The starting design is a 67-residue helical minibinder against a putative thioredoxin-disulfide reductase from Rosoideae incertae sedis, or possibly one domain of it. Every structure and binding outcome described here comes from a predictive model, and none is an experimental measurement.

Target sequence: MGEVWDLQYRVSKRRRSMALAKVQEIVSANPVVIFSERYESYSVCVKQLFFLKLGAPYKAIDLDDESDAIEIHAALAKWTGQMRLPSVFIGGKHIGDCLKTWDLHHEGKLVPLLTEAQVACPLAQVLTESPEDEFPQPTLEKRKSLE

Starting binder sequence: MIEELKKLYKGGSLEERREVGEKLYKKYGHNPKIKELLDFLMSPMTDEKTLKETIDILIEEIKKAEQ

Co-folded model of the target and the binder:
Amino acid sequence: MGEVWDLQYRVSKRRRSMALAKVQEIVSANPVVIFSERYESYSVCVKQLFFLKLGAPYKAIDLDDESDAIEIHAALAKWTGQMRLPSVFIGGKHIGDCLKTWDLHHEGKLVPLLTEAQVACPLAQVLTESPEDEFPQPTLEKRKSLE
Amino acid sequence: MIEELKKLYKGGSLEERREVGEKLYKKYGHNPKIKELLDFLMSPMTDEKTLKETIDILIEEIKKAEQ
């Protein structure tokens, strides 16, 4: 009984260490990384900001597709202090979740961060002239989950 | 499949969007850009304006993939 629990603890610790290294490698190799869940509302919302409003490329890691999803999520939480997905990285720096990323956009700070990471935002000038057109209105369900 | 996408312009239900999206995913899901657009198409959080925009870009990308 104790041997089974001790082995499981050691395997879990090793898997978490491997997942952290994997996450850090991905973040260092890609100018924009979004750790996400494919159909989850906030994950889609932040992806739409980059894809449709800014025209900025990103690397998406959808945990639904990862065999080590639990370990990746735990590594992200430990490394960044953020439990919720999506988790956004620009230029190797942790930016935050969907709400934080959109806040930076509305404050005019997101495009400069992307520019520093050498990521072009070909649609950004059109979007910054009309903030209402840039931000999809959150649904009631979406706002409740944010509170 | 493009014709099925065009029918969604009038605001297809989530079920209709997912039926079309899954068919396209089987054929084009290996293309990273198309995969992301299909995820937008199949998400309940995609509003009508964004849905039309997503469909327009999907049609373009499918045509490119067929060239």

The binder docks mainly through helix 3 and the loop after it. Its F40 lies against K47, Q48, F51 and L52 on a target helix, and its K33 and L37 also meet F51. Binder E36 and D39 form salt bridges with target K47 and R38, respectively, though both sit near the target's acidic D62. In the binder's loop, S43, M45 and T46 reach target V44, S41 and Q48. Each round is compared with the working design, the best one so far.

Round 1 tries D39K+T46V, and the predicted effect is strongly negative. The model cannot place this variant reliably, so any explanation rests on the old contacts. Lysine puts a positive charge where D39 paired with target R38, and valine lacks the hydroxyl with which T46 can hydrogen-bond to target Q48.

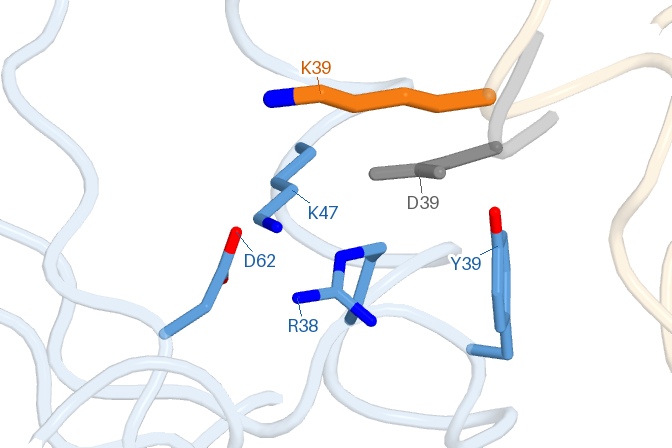
D39K near target R38, Y39, K47 and D62, with the old side chain in gray, the new one in orange and target residues in blue. The close-ups each come from a single predicted structure, whose polar contacts are dashed; only those that persist from model to model count as bonds in the text.

In round 2, Y25L+L37I is expected to reduce affinity sharply, and no dependable pose emerges. Y25, in helix 2, rested against target R38, and L37 against target F51. Losing the aromatic ring or moving the branch point closer to the backbone could each spoil the fit.

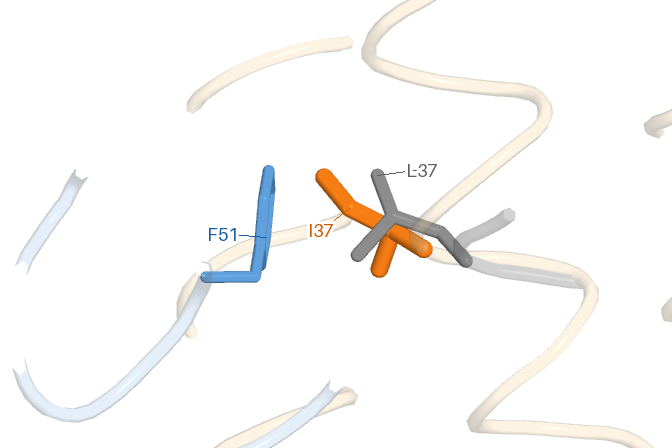
L37I beside target F51.

Round 3, Y25I+S43N, is predicted to be highly deleterious, leaving the docking uncertain. The ring beside target R38 is again removed, and asparagine may be too bulky where the small S43 met target V44.

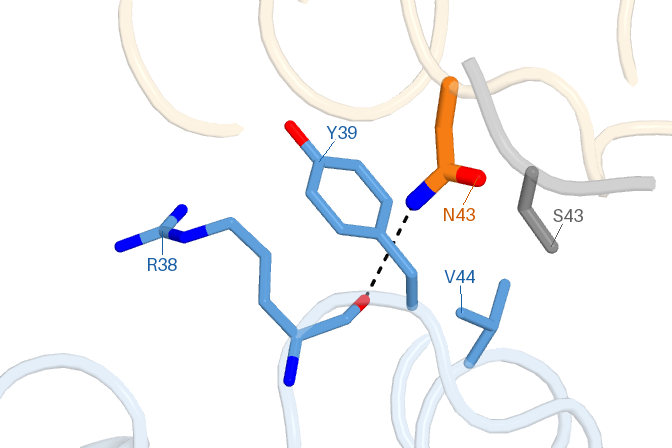
S43N with target R38, Y39 and V44.

With D39Q+F40Y in round 4, the modelled interface deteriorates badly and has no trustworthy pose. Glutamine gives up the salt bridge to target R38. Tyrosine adds a hydroxyl to the ring lying by target F51 and L52, where there may be neither room nor a polar partner for it.

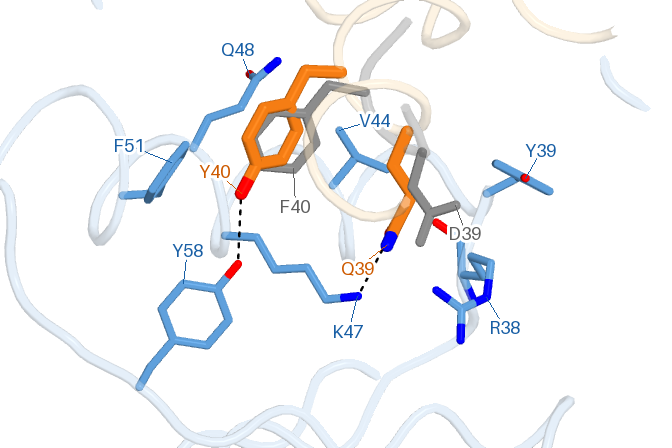
F40Y and D39Q among target R38, Y39, V44, K47, Q48, F51 and Y58.

Round 5 introduces D39T+M42A, which is predicted to be beneficial. In helix 3, T39 keeps contact with target R38 and Y39, shedding both the salt bridge and the like-charge encounter with target D62. A42 no longer reaches target Y39 as methionine did. The binder also shifts: its Y25 leaves target R38, its K35 loses a salt bridge to target D62, and its K49 approaches the similarly charged target K53.

A gain amid so many lost contacts is hard to explain, though compact side chains may let the helix settle better. Neither substitution can be credited alone, and both enter the working design.

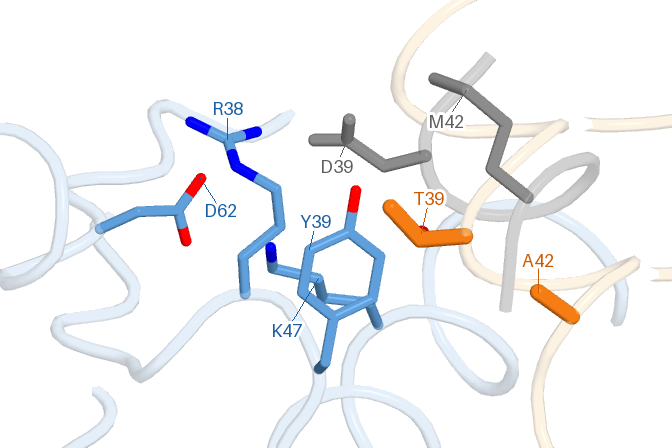
D39T and M42A with target R38, Y39, K47 and D62.

The predicted effect of R17K in round 6 is negative. In helix 2, arginine only grazed target T139 and lysine makes no lasting contact, while binder E36 slips away from target F51. These small changes do not clearly account for the result.

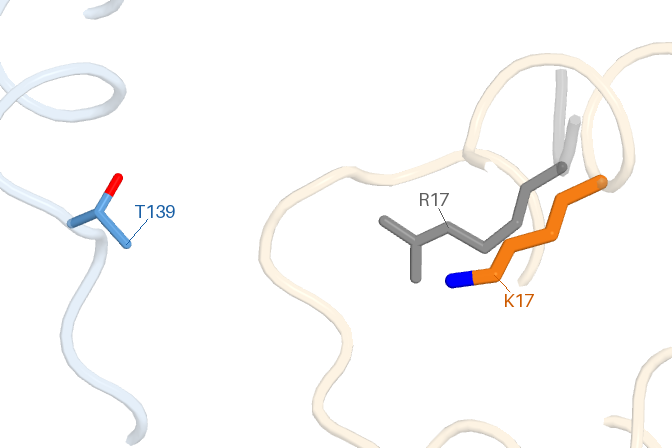
R17K near target T139.

Round 7 tests K33M+M45I, and the modelled interface improves. M33 meets target F51 as lysine did, but with an uncharged side chain better suited to an aromatic ring. In the loop, M45 touched target S41 and P136, whereas I45 keeps S41 and picks up V44, C45 and L146. Better hydrophobic packing at either site could explain the gain, and both substitutions are carried forward.

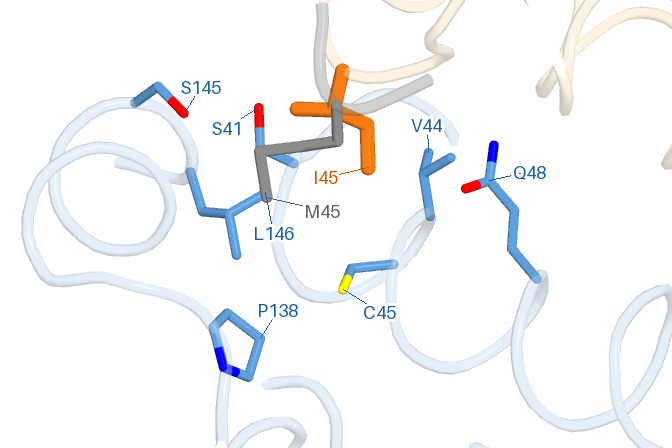
M45I with target S41, V44, C45, Q48, P138, S145 and L146.

F40Q+I45S, in round 8, is expected to reduce affinity greatly, and the model finds no convincing placement. Both substitutions make a hydrophobic side chain polar. This probably strips away the packing of F40 along the target helix from V44 to L52, and that of I45 around target V44 and C45.

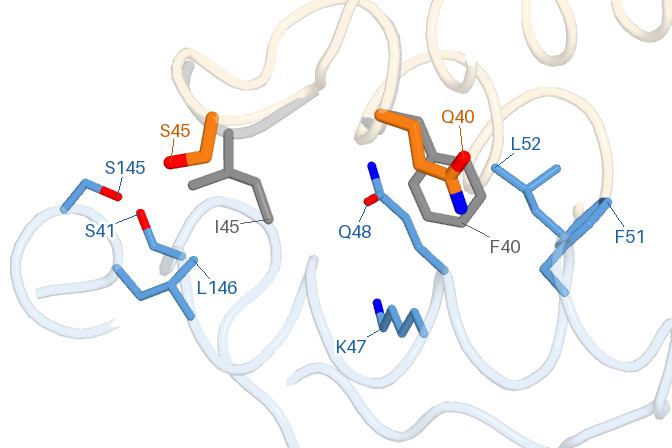
F40Q and I45S, laid onto the earlier design's pose, with target S41, K47, Q48, F51, L52, S145 and L146.

For round 9, E36S+S43Y, the predicted effect is severely negative, with the pose unresolved. Serine is uncharged and probably too short to replace E36, which formed a salt bridge with target K47 and a hydrogen bond with target Y58. Tyrosine may also crowd target V44.

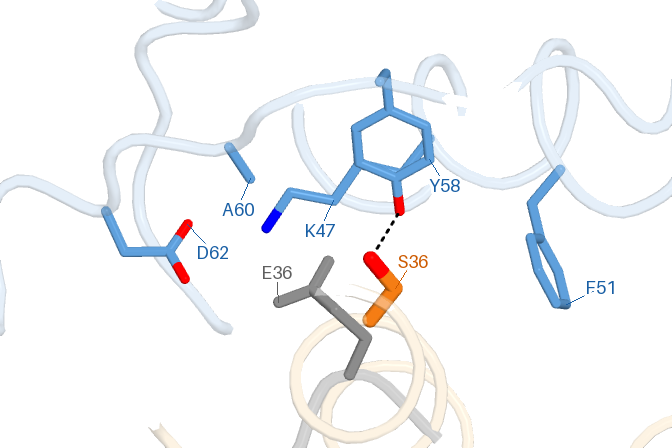
E36S with target K47, F51, Y58, A60 and D62.

Round 10 pairs F40Y+E53W and is predicted to be strongly deleterious. No reliable complex is obtained. E53, in helix 4, only brushed target L52, and tryptophan adds much bulk there. Since F40Y also featured in round 4, suspicion falls on its hydroxyl, though it is not tested alone.

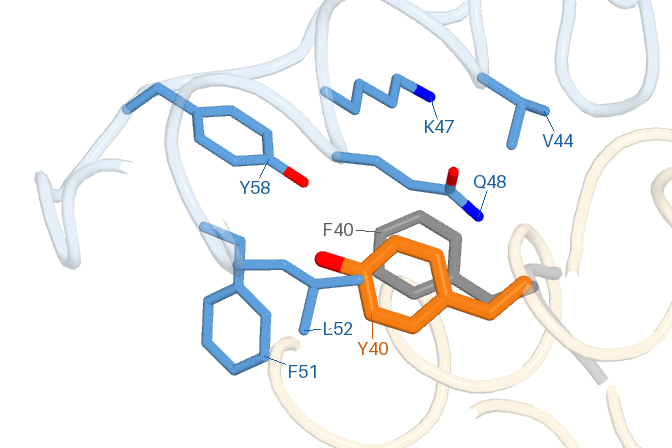
F40Y with target V44, K47, Q48, F51, L52 and Y58.

Under E36Q+T39Y in round 11, the modelled interface deteriorates drastically and loses its defined pose. Glutamine has the length of glutamate but no charge to offer target K47. A tyrosine at binder position 39 may be too large for the space beside target R38 and Y39.

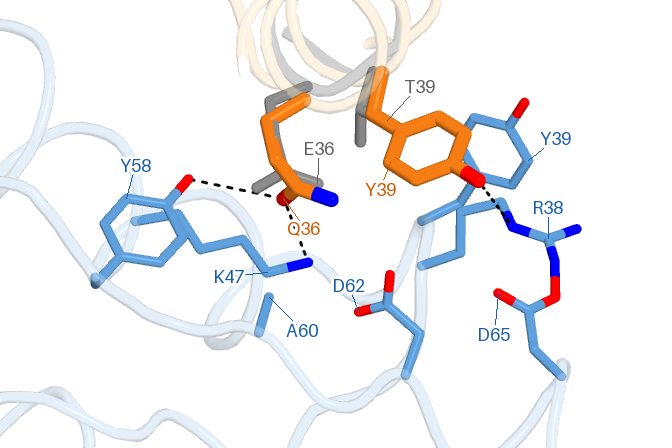
E36Q and T39Y with target R38, Y39, K47, Y58, A60, D62 and D65.

Round 12 brings L37T+F40L, which is expected to cause a large drop in affinity. The docking is again uncertain. Both original residues lay against target F51, and their replacements offer less hydrophobic surface. Leucine is nonpolar, but it may not cover the target helix as a broad ring does.

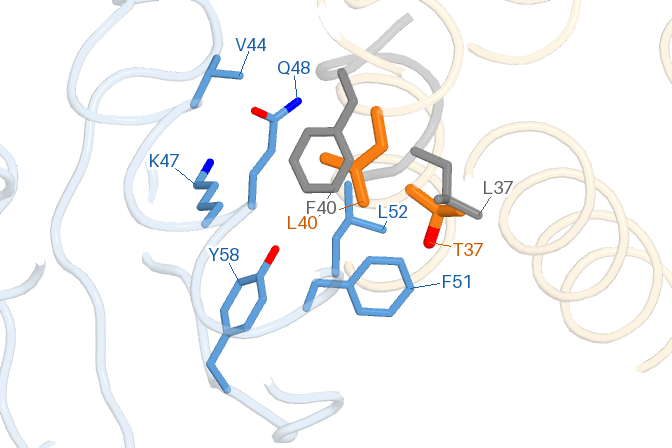
F40L and L37T with target V44, K47, Q48, F51, L52 and Y58.

In round 13, E53A+I57L is predicted to be deleterious. Both sit in helix 4, at the rim of the interface. A53 loses the faint contact with target L52, and L57 skims only L52 where isoleucine also skimmed target F51. Binder T50 gains contact with target Q48, which apparently does not compensate.

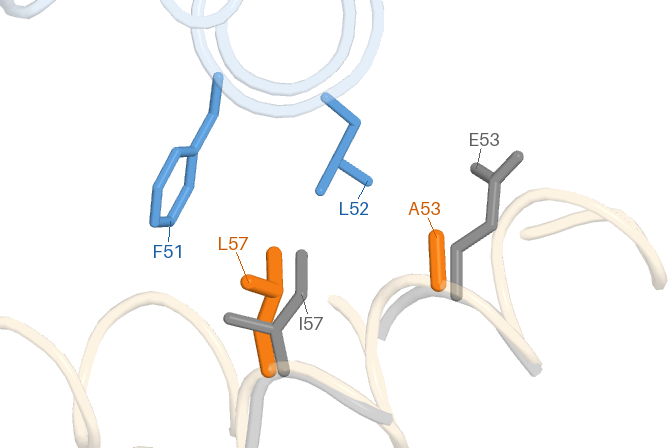
I57L and E53A near target F51 and L52.

T39N+S43R follows in round 14, with a very negative predicted effect and no credible pose. Asparagine lacks threonine's methyl group and branched shape, which may matter against target R38 and Y39. Arginine puts a long, charged side chain by target V44, not far from the positive target K47.

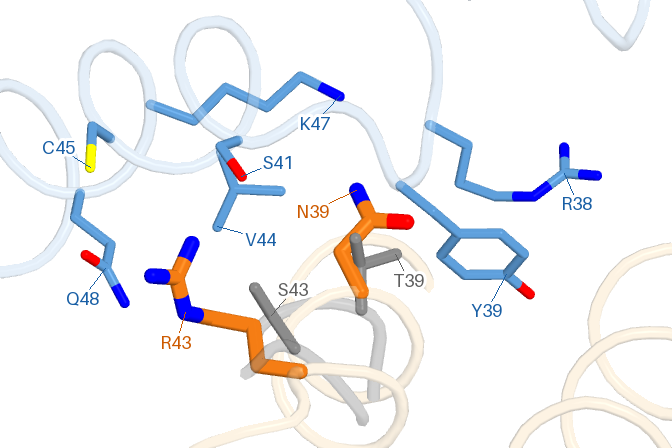
T39N and S43R with target R38, Y39, S41, V44, C45, K47 and Q48.

Round 15 makes the single substitution E36D, and it is expected to enhance affinity. Aspartate preserves the salt bridge with target K47 and the hydrogen bond with target Y58, and it still lies near target D62. It no longer touches target F51, while binder I57 now settles against that ring. The shorter acid may hold the same polar partners while letting helix 4 draw closer. D36 joins the working design.

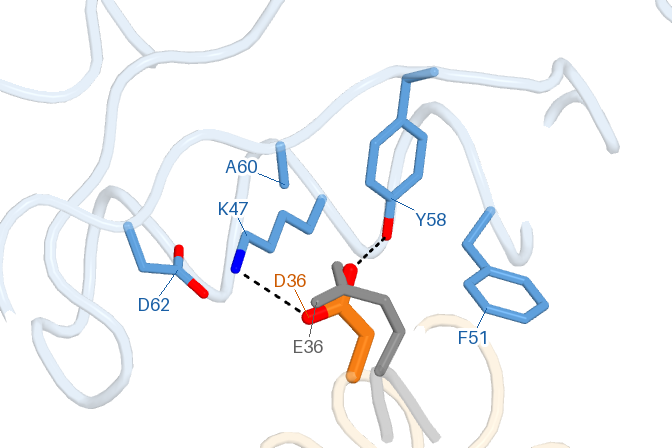
E36D with target K47, F51, Y58, A60 and D62.

With F40E+I45V in round 16, the modelled interface deteriorates steeply, and the binder cannot be positioned with certainty. Glutamate places a charge by target F51 and L52, probably a heavy cost even with target K47 nearby. Valine trims the side chain that met target S41, V44 and C45.

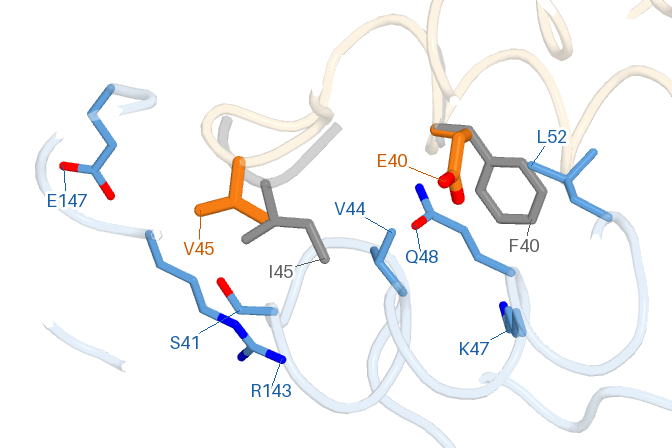
F40E and I45V, laid onto the earlier design's pose, with target S41, V44, K47, Q48, L52, R143 and E147.

Round 17, I57W, is predicted to be neutral. Tryptophan rests on target F51 just as isoleucine does, so this rim position seems to accept extra bulk without profiting from it. The working design keeps I57.

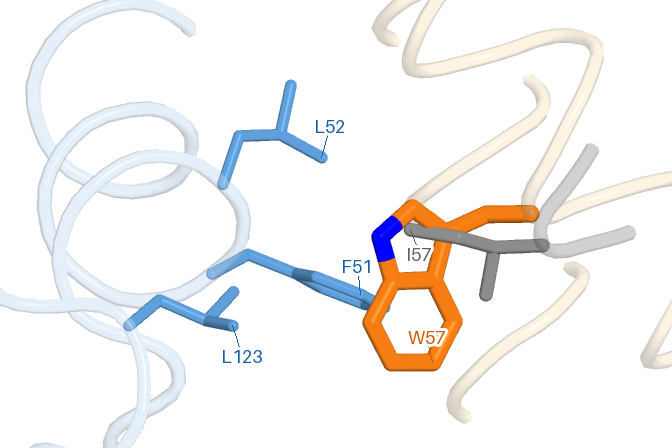
I57W with target F51, L52 and L123.

In round 18, I45T+E53Y is expected to reduce affinity substantially. T45 barely reaches target S41 and loses target V44 and C45. Y53 makes fuller contact with target L52, and binder K49 moves away from target K53. Those two changes look favorable, so the lost hydrophobic packing in the loop is the likelier cause.

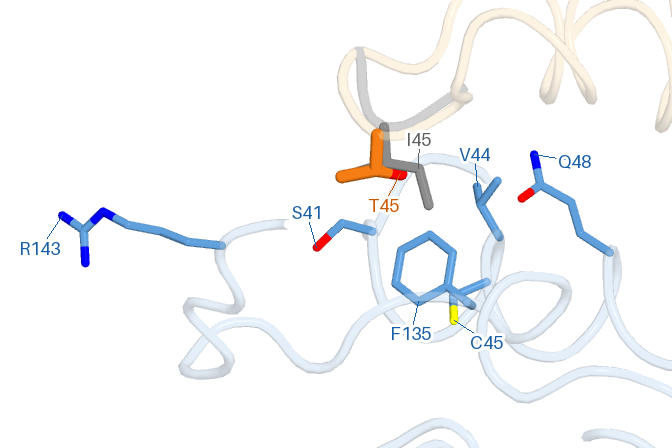
I45T with target S41, V44, C45, Q48, F135 and R143.

The best design overall is the one from round 15, carrying K33M+E36D+D39T+M42A+M45I. Its interface is modelled with confidence, and it is predicted to bind far better than the starting design.

Final binder sequence: MIEELKKLYKGGSLEERREVGEKLYKKYGHNPMIKDLLTFLASPITDEKTLKETIDILIEEIKKAEQ

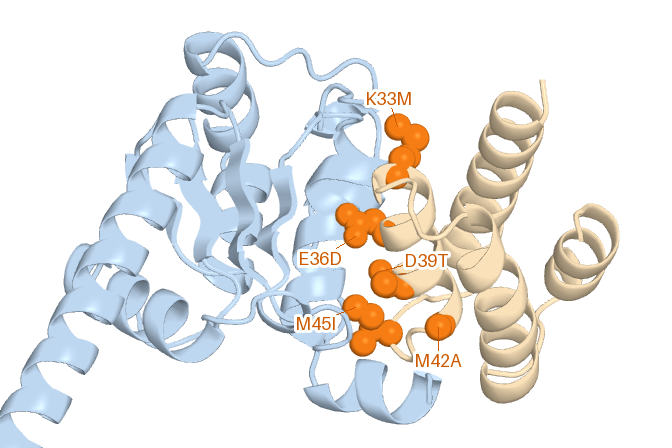
The whole final complex, with the target in pale blue, the binder in pale orange and side chains that differ from the start as orange spheres.

The predictions favor a binder that covers the target helix from V44 to L52 with well-fitted hydrophobic side chains. Phenylalanine at binder position 40 is central, with M33, L37 and I57 gathered around target F51, and isoleucine at position 45 against target S41, V44 and C45. Beside this patch, they favor an acid at binder position 36, preferably aspartate, for target K47 and Y58. Compact T39, introduced together with A42, suits the target's R38 and Y39 loop, while binder S43 stays against target V44 and T46 hydrogen-bonds to target Q48.

The changes to avoid are replacing binder F40, removing the charge at 36, putting smaller or polar residues at 45, and adding bulk at 39 or 43. Each was tested only alongside another substitution, so these warnings are inferences from the predicted patterns.